Q: What is the target?

A: It is a DUF2829 domain-containing protein from Acinetobacter, possibly just one domain of it. The binder is a nanobody.

Q: The target sequence is: MIEQFIIDRVKPFIKEIKSEYCDESQCYIAHCVLNDNAVATGTDANPHIAVKRAVDVVFDYAARKGWIKPLEQLLTFSTALTLLKTGARITRKGWNGADQWLSISCPESKEVAADNFWSPHNAGFARKNGGTAIVAPCITLKNAQNQIIMGWIPSAGDLFAEDWLVLPND

The starting nanobody, numbered sequentially along its chain, is: QVQLVESGGGLVQAGGSLRLSCVVSGSISSDSSMGWYRQAPGKQRELVAAIYGDVGTLYVDSVKGRFTISKDNAKKTVYLQMNSLKPEDTADYFCNLLDLAPGYEEVWGQGTQVTVSS

Structure prediction before any mutation:
Amino acid sequence: MIEQFIIDRVKPFIKEIKSEYCDESQCYIAHCVLNDNAVATGTDANPHIAVKRAVDVVFDYAARKGWIKPLEQLLTFSTALTLLKTGARITRKGWNGADQWLSISCPESKEVAADNFWSPHNAGFARKNGGTAIVAPCITLKNAQNQIIMGWIPSAGDLFAEDWLVLPND
Amino acid sequence: QVQLVESGGGLVQAGGSLRLSCVVSGSISSDSSMGWYRQAPGKQRELVAAIYGDVGTLYVDSVKGRFTISKDNAKKTVYLQMNSLKPEDTADYFCNLLDLAPGYEEVWGQGTQVTVSS
């Protein structure tokens, strides 16, 4: 299933696939010649695995060229949250189809100067606190109305979902 | 944090050879692919060769048969052996790491200049 998914994604870019046994290396060498004449090569004692390895190289090439997106891997919330904390954007595959995603704001707590607070009350606290206040991390949601919502909290459905995925960087 | 440092560039006569090295520092995924890109003056940066895993390779048409990508896992080093060099191979050469695992980004080296005189 995953193998066929990769093949389907890169098949339009492949002009020719050949696999031949090489006496010198004692293995099969598979070549994928692409429409732009780049050549991807895979090797293995098993000719089917040699072809699979060459196709995997084509997938890497297509991703590097921007012809396809990197492999989509569905995650648990726990795993997605860990990646979010590193600065990744995350979303759910089934999330309304509304182009919504999460990011982390201030992933390592940071001193913020009073003049950089939008809230006059937070700015006032920062002034009394020696000119700054510590801002802790929060999750933000880019919603379907193209707004950034500060302070997203998961529902129970979100916590137990296994359709989380990481979005590519812009 | 991962860093890439290229070396081995220089001036060489047409028909000559050079070997570029890219030393990887830091922790990397075993599923990462490494690539060599080049950028000639006034041109877009282009991929010339890539290695995926230990054995999967790709070469673009302009360099196939002349360039060979390889890696040494013990030294954490990726090589580009460039033979039969032509003046049109003159460019800045960059090592690149692409991690296809979720949440990871591309990493670029600073580059090394290759000049091929006619």

Where does it sit?

A: Its CDR2 pairs backbone to backbone with the target strand carrying V39 and T41, and its side chains reach a neighbouring helix bearing V57, D60, Y61 and R64. All structures and changes in binding described here are computed predictions, with no measurement behind them.

Q: The first step makes the binder substitutions L58W+L98M. What happens?

A: The modelled interface deteriorates sharply. Binder L58, in CDR2, normally rests against target A38, A40, V57 and Y61, while L98, in CDR3, leans on target R64. The variant cannot be placed reliably, so its contacts are unknown. Tryptophan may be too bulky for the hydrophobic patch between strand and helix.

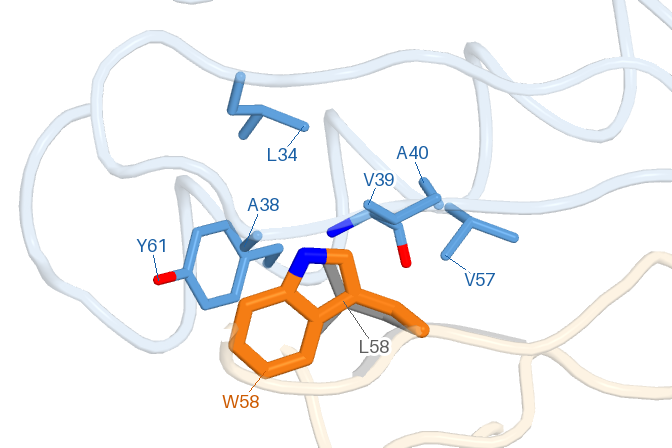
Binder L58W, overlaid on the earlier pose, near target A38, A40, V57 and Y61, with the old side chain gray, the new one orange and target residues blue. Here and below, any dashes link polar atoms that lie close in one sampled model; some don't hold up in repeat predictions, and the text doesn't count them.

Q: And L58I+P102S?

A: It underperforms in silico. Binder I58 keeps leucine's partners and adds target V39, and binder Y104 picks up target A63. In CDR3, however, S102 loses the proline's packing on target Q73 and V166. Either that loss or isoleucine's different branching could be responsible.

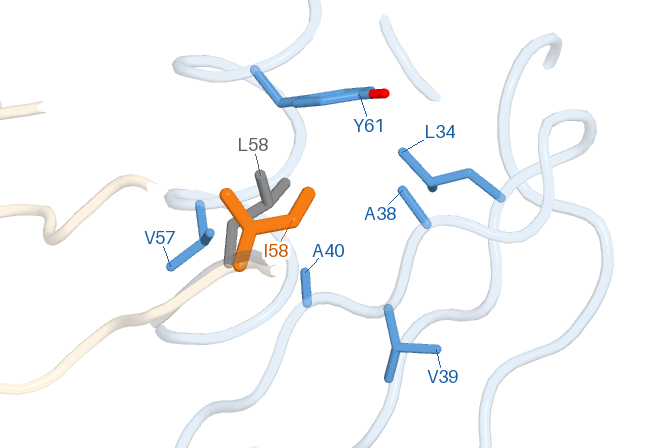
Binder L58I beside target A38, V39, A40, V57 and Y61.

Q: What does Y52V+L58E do?

A: It is predicted to impair binding severely, and no dependable pose emerges. Valine removes the CDR2 aromatic ring that lies against target D60, and glutamate brings charge to a hydrophobic patch, where shedding its water is probably costly.

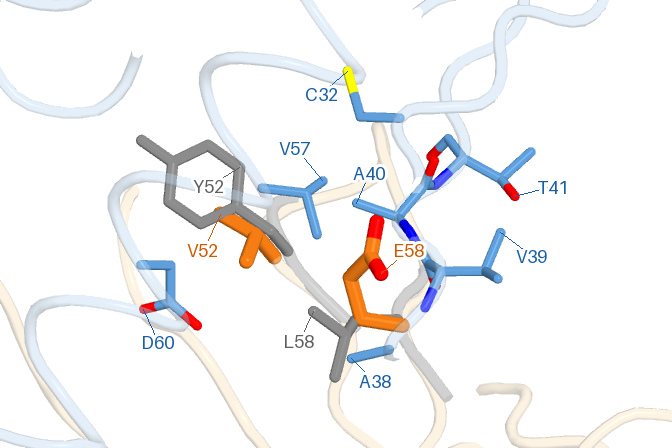
Binder L58E and Y52V, overlaid on the earlier pose, near target A38, A40, V57 and D60.

Q: How about Y59S+L98N?

A: The pair is predicted to be neutral, so the baseline is still the starting design. Binder S59 keeps the hydrogen bonding to target V39, which runs between backbones and needs no particular side chain. Binder N98 only grazes target R64, while binder T57 gains a hydrogen bond to target T41.

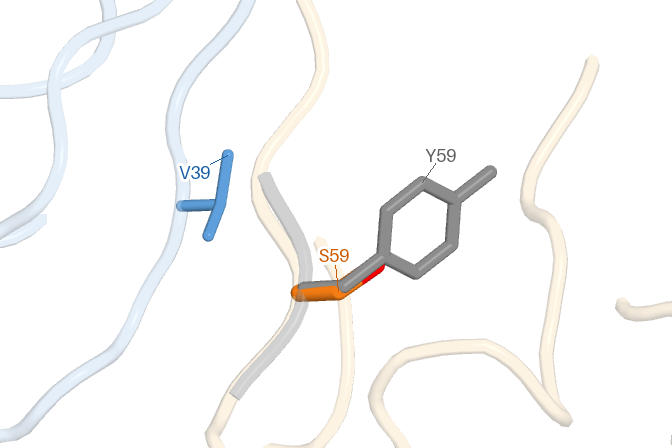
Binder Y59S beside target V39.

Q: What comes of Y52P+L58R?

A: This variant underperforms badly in silico, with its placement unresolved. Proline gives up the ring against target D60 and may distort CDR2. Arginine puts a long, charged side chain where leucine meets a nonpolar surface. Either could be enough.

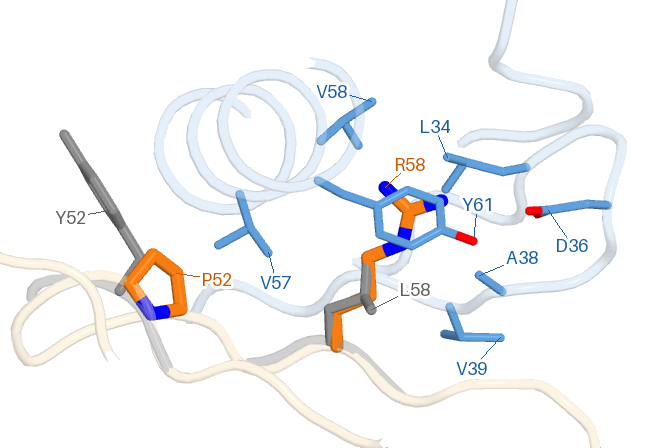
Binder L58R and Y52P, overlaid on the earlier pose, near target A38, V39, V57 and Y61.

Q: And G35F+L58D?

A: The combination is predicted to be strongly deleterious and yields no trustworthy complex. Binder G35, in CDR1, only brushes target R64, and there may be no room for a ring there. Aspartate at 58 is short and charged, a poor chemical match for target V57 and Y61.

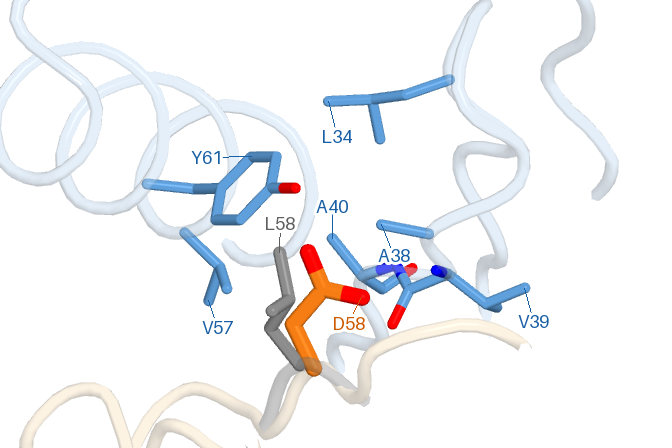
Binder L58D, overlaid on the earlier pose, near target A38, A40, V57 and Y61.

Q: What about L58W+G103S?

A: The modelled interface deteriorates greatly, leaving no reliable pose to inspect. Binder G103, in CDR3, has no lasting target contact in the baseline. Since L58W fares poorly with different partners, the tryptophan is the likelier cause, though it is never tested alone.

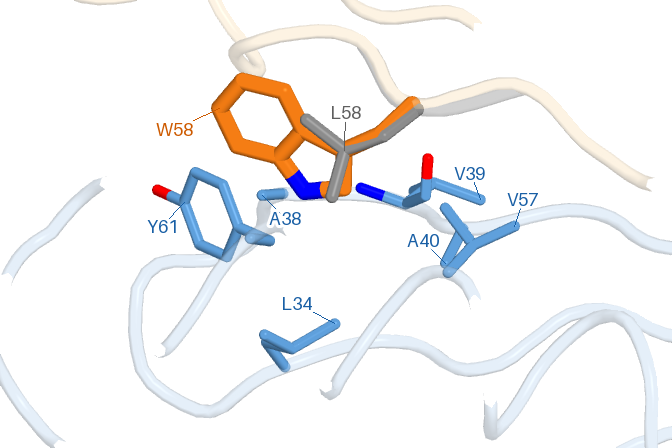
Binder L58W, overlaid on the earlier pose, near target A38, A40, V57 and Y61.

Q: How does G56W+L98R fare?

A: A large loss of binding is predicted, and the nanobody finds no convincing placement. Binder G56, in CDR2, just skims target T41 and V57, so tryptophan may crowd the strand pairing. Arginine at 98 would also set a positive charge beside target R64.

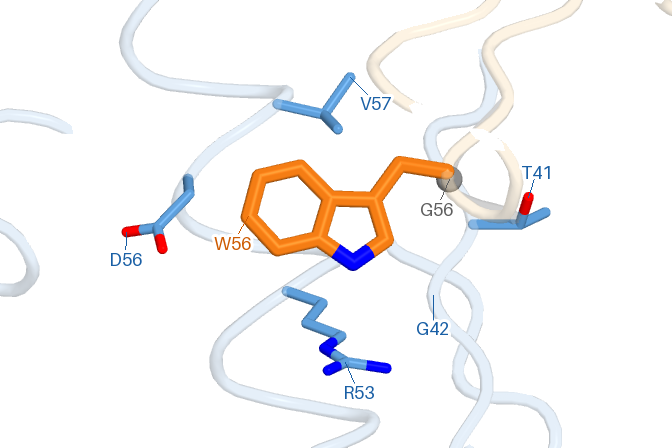
Binder G56W near target T41, G42, R53, D56 and V57.

Q: And G56S+L98Q?

A: It underperforms by a wide margin in silico. Binder S56 lightly touches target T41, G42, R53 and V57. Binder Q98 packs against and hydrogen-bonds to target R64, and binder T57 gains hydrogen bonds to target T41, but binder Y52 comes off target D60. These contacts hardly explain so large a drop; perhaps CDR2 needs glycine's backbone freedom.

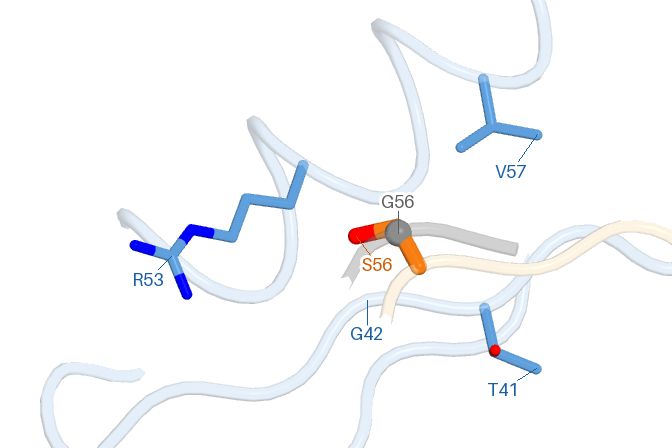
Binder G56S near target T41, G42, R53 and V57.

Q: What happens with S33R+E105L?

A: The modelled interface improves, and this becomes the baseline. In CDR1, binder S33 hydrogen-bonds to target D60 and R64; R33 instead forms a salt bridge with D60. The pose shifts, with binder V55 and T57 gaining hydrogen bonds to target T43 and T41, while binder N96 and L98 lose their hold on target R64.

Position 105, in CDR3, has no stable target contact before or after. The charge pairing is thus the more obvious explanation, but the substitutions are not tested separately.

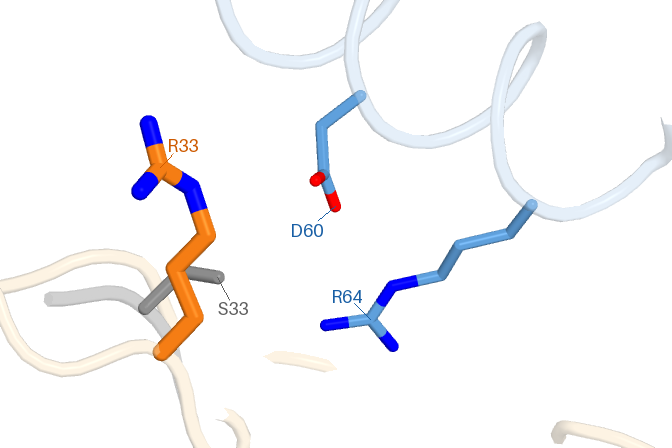
Binder S33R beside target D60 and R64.

Q: On that baseline, what does Y59H+P102M do?

A: It is predicted to leave binding essentially unchanged and is not kept. Histidine, like serine earlier, preserves the backbone pairing with target V39. Binder P102 is already out of steady contact in the shifted pose, and methionine finds no partner either.

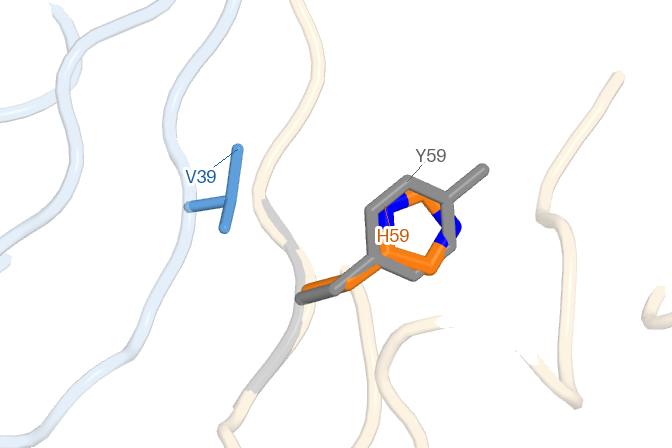
Binder Y59H beside target V39, with the old binder overlaid on the new pose.

Q: And L58F+A101R?

A: These substitutions are predicted to be deleterious. Binder L58 now rests on target V57 and Y61; F58 also reaches A38 and A40, and the pose moves. Position 101, in CDR3, stays unengaged as either residue. The contacts do not account for the decline, though the larger ring may push the nanobody out of place.

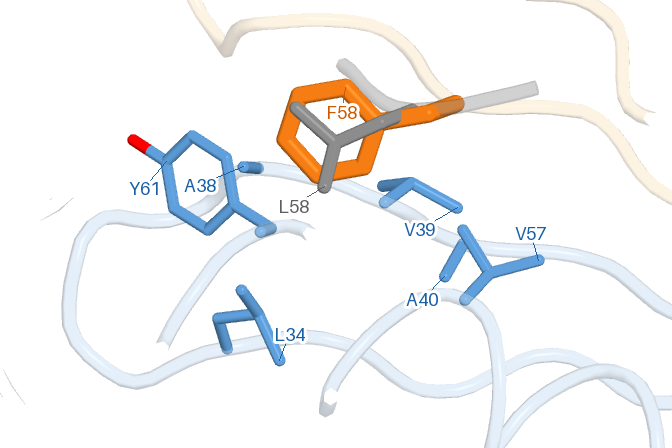
Binder L58F beside target A38, A40, V57 and Y61.

Q: What about V55G+L58F?

A: The pair is predicted to impair binding heavily, and no credible pose results. In the baseline, binder V55 in CDR2 hydrogen-bonds through its backbone to target T43 and packs against target R53. Glycine removes that side chain and may loosen the loop just as it has to accommodate phenylalanine.

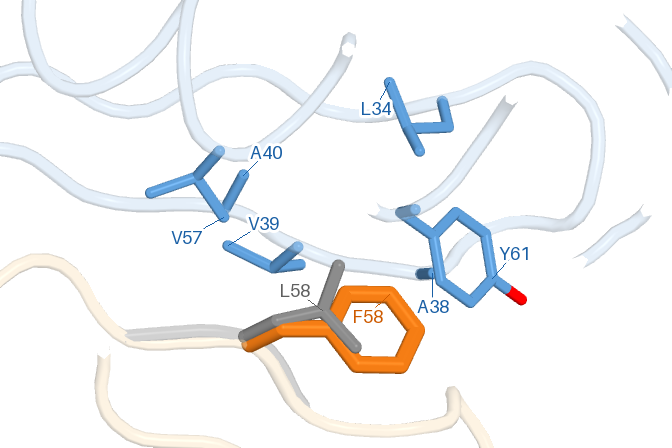
Binder L58F, overlaid on the earlier pose, near target A38, A40, V57 and Y61.

Q: How does D54F+L98E turn out?

A: It outperforms the baseline in silico and replaces it. Binder L98 is by now scarcely touching target R64, whereas E98 forms a salt bridge with it. Position 54, in CDR2, only grazes target T43 as either residue. Complementing the arginine's charge plausibly drives the gain, although D54F may contribute.

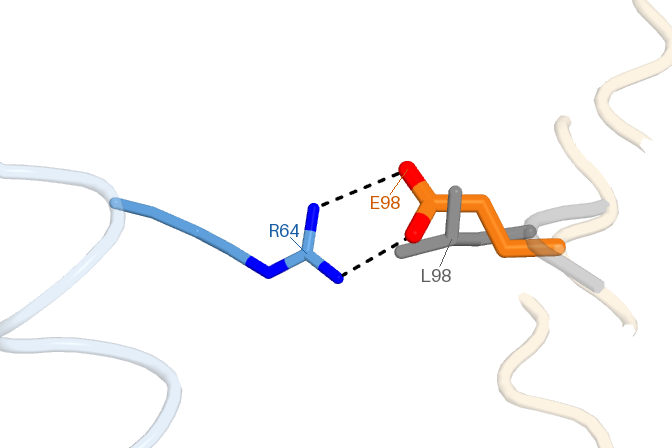
Binder L98E beside target R64, with the old binder overlaid on the new pose.

Q: And V55G+A101G?

A: The predicted effect is neutral, so the baseline stays. Binder G55 keeps the backbone pairing with target T43 but loses the packing on R53. Binder F54 seems to compensate, engaging target R53 and D56. In CDR3, G101 gives up alanine's contact with target C106 and K110, and binder D99 loses its salt bridge to K110. Glycine at 55 is therefore tolerable in this context.

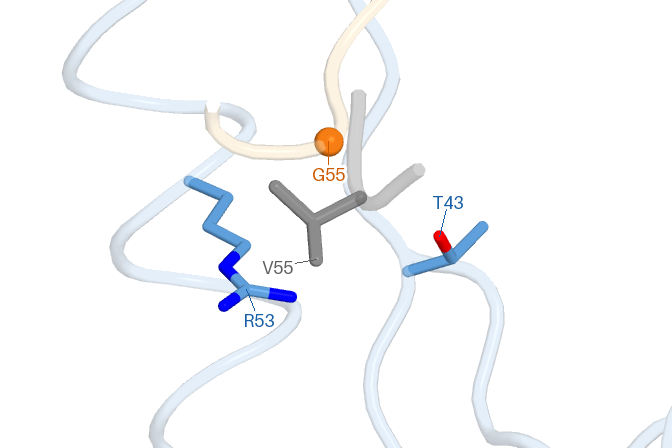
Binder V55G near target T43 and R53.

Q: What does Y52F+L58V do?

A: The modelled interface deteriorates markedly, with no reliable placement. Binder Y52 in this baseline packs against target V57 and D60 and hydrogen-bonds to D60, and phenylalanine lacks its hydroxyl. Valine may be too short to span target A40, V57 and Y61 as leucine does. The blame cannot be divided.

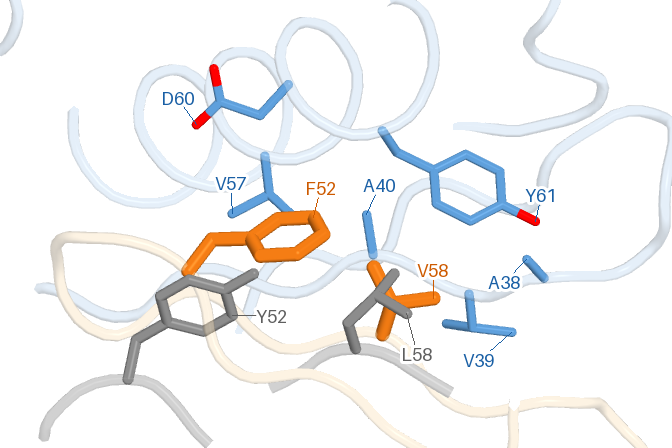
Binder L58V and Y52F near target A40, V57, D60 and Y61.

Q: And Y52T+E98D?

A: It is predicted to be highly deleterious. Binder T52 loses tyrosine's contacts with target V57 and D60, while D98 still forms a salt bridge with target R64. The pose shifts: binder L100 and Y104 meet target L83, and Y104 also A88, but binder T57, L58 and D99 lose contacts with target T41, A40 and K110, respectively. The missing tyrosine is the likelier cause, though the shorter acid could also pull the binder askew.

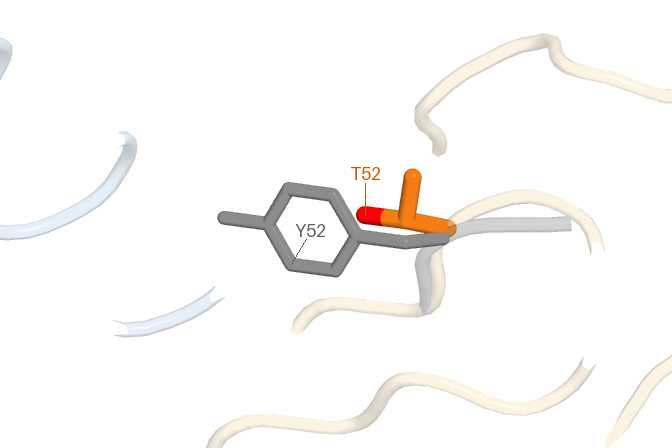
Binder Y52T, with the old binder overlaid on the new pose and no target residue near enough to draw.

Q: Which design is best overall?

A: The one carrying S33R+D54F+L98E+E105L, which far outperforms the start in silico and has a confidently modelled interface. Its sequence is: QVQLVESGGGLVQAGGSLRLSCVVSGSISSDSRMGWYRQAPGKQRELVAAIYGFVGTLYVDSVKGRFTISKDNAKKTVYLQMNSLKPEDTADYFCNLEDLAPGYLEVWGQGTQVTVSS

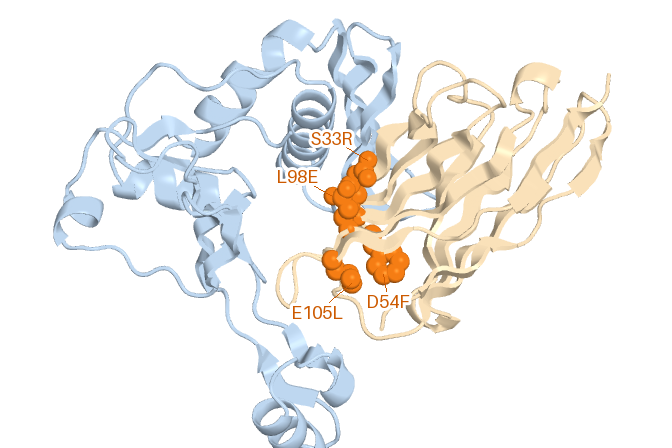
The final complex, with the target pale blue, the binder pale orange and side chains that differ from the start as orange spheres.

Q: What does this target want from a binder?

A: The predictions favor a CDR2 whose backbone at 55, 57 and 59 pairs with target T43, T41 and V39. Side chains at 55 and 59 can vary, while glycine is the safest choice at 56. They favor leucine at 58, against target A40, V57 and Y61, and tyrosine at 52, offering a ring and a hydroxyl to target V57 and D60. Every variant replacing G56, L58 or Y52 fares worse, though always with another substitution alongside.

On the helix, they favor opposite charges: arginine at binder 33 for target D60, and glutamate at binder 98 for target R64. Binder S29 and CDR3 residues 99 to 101 and 103 add contacts around target S105 to K110, though some appear dispensable. The changes to avoid are charge, extra bulk or altered branching at 58, a side chain at 56, loss of the tyrosine at 52 and, probably, a positive charge at 98.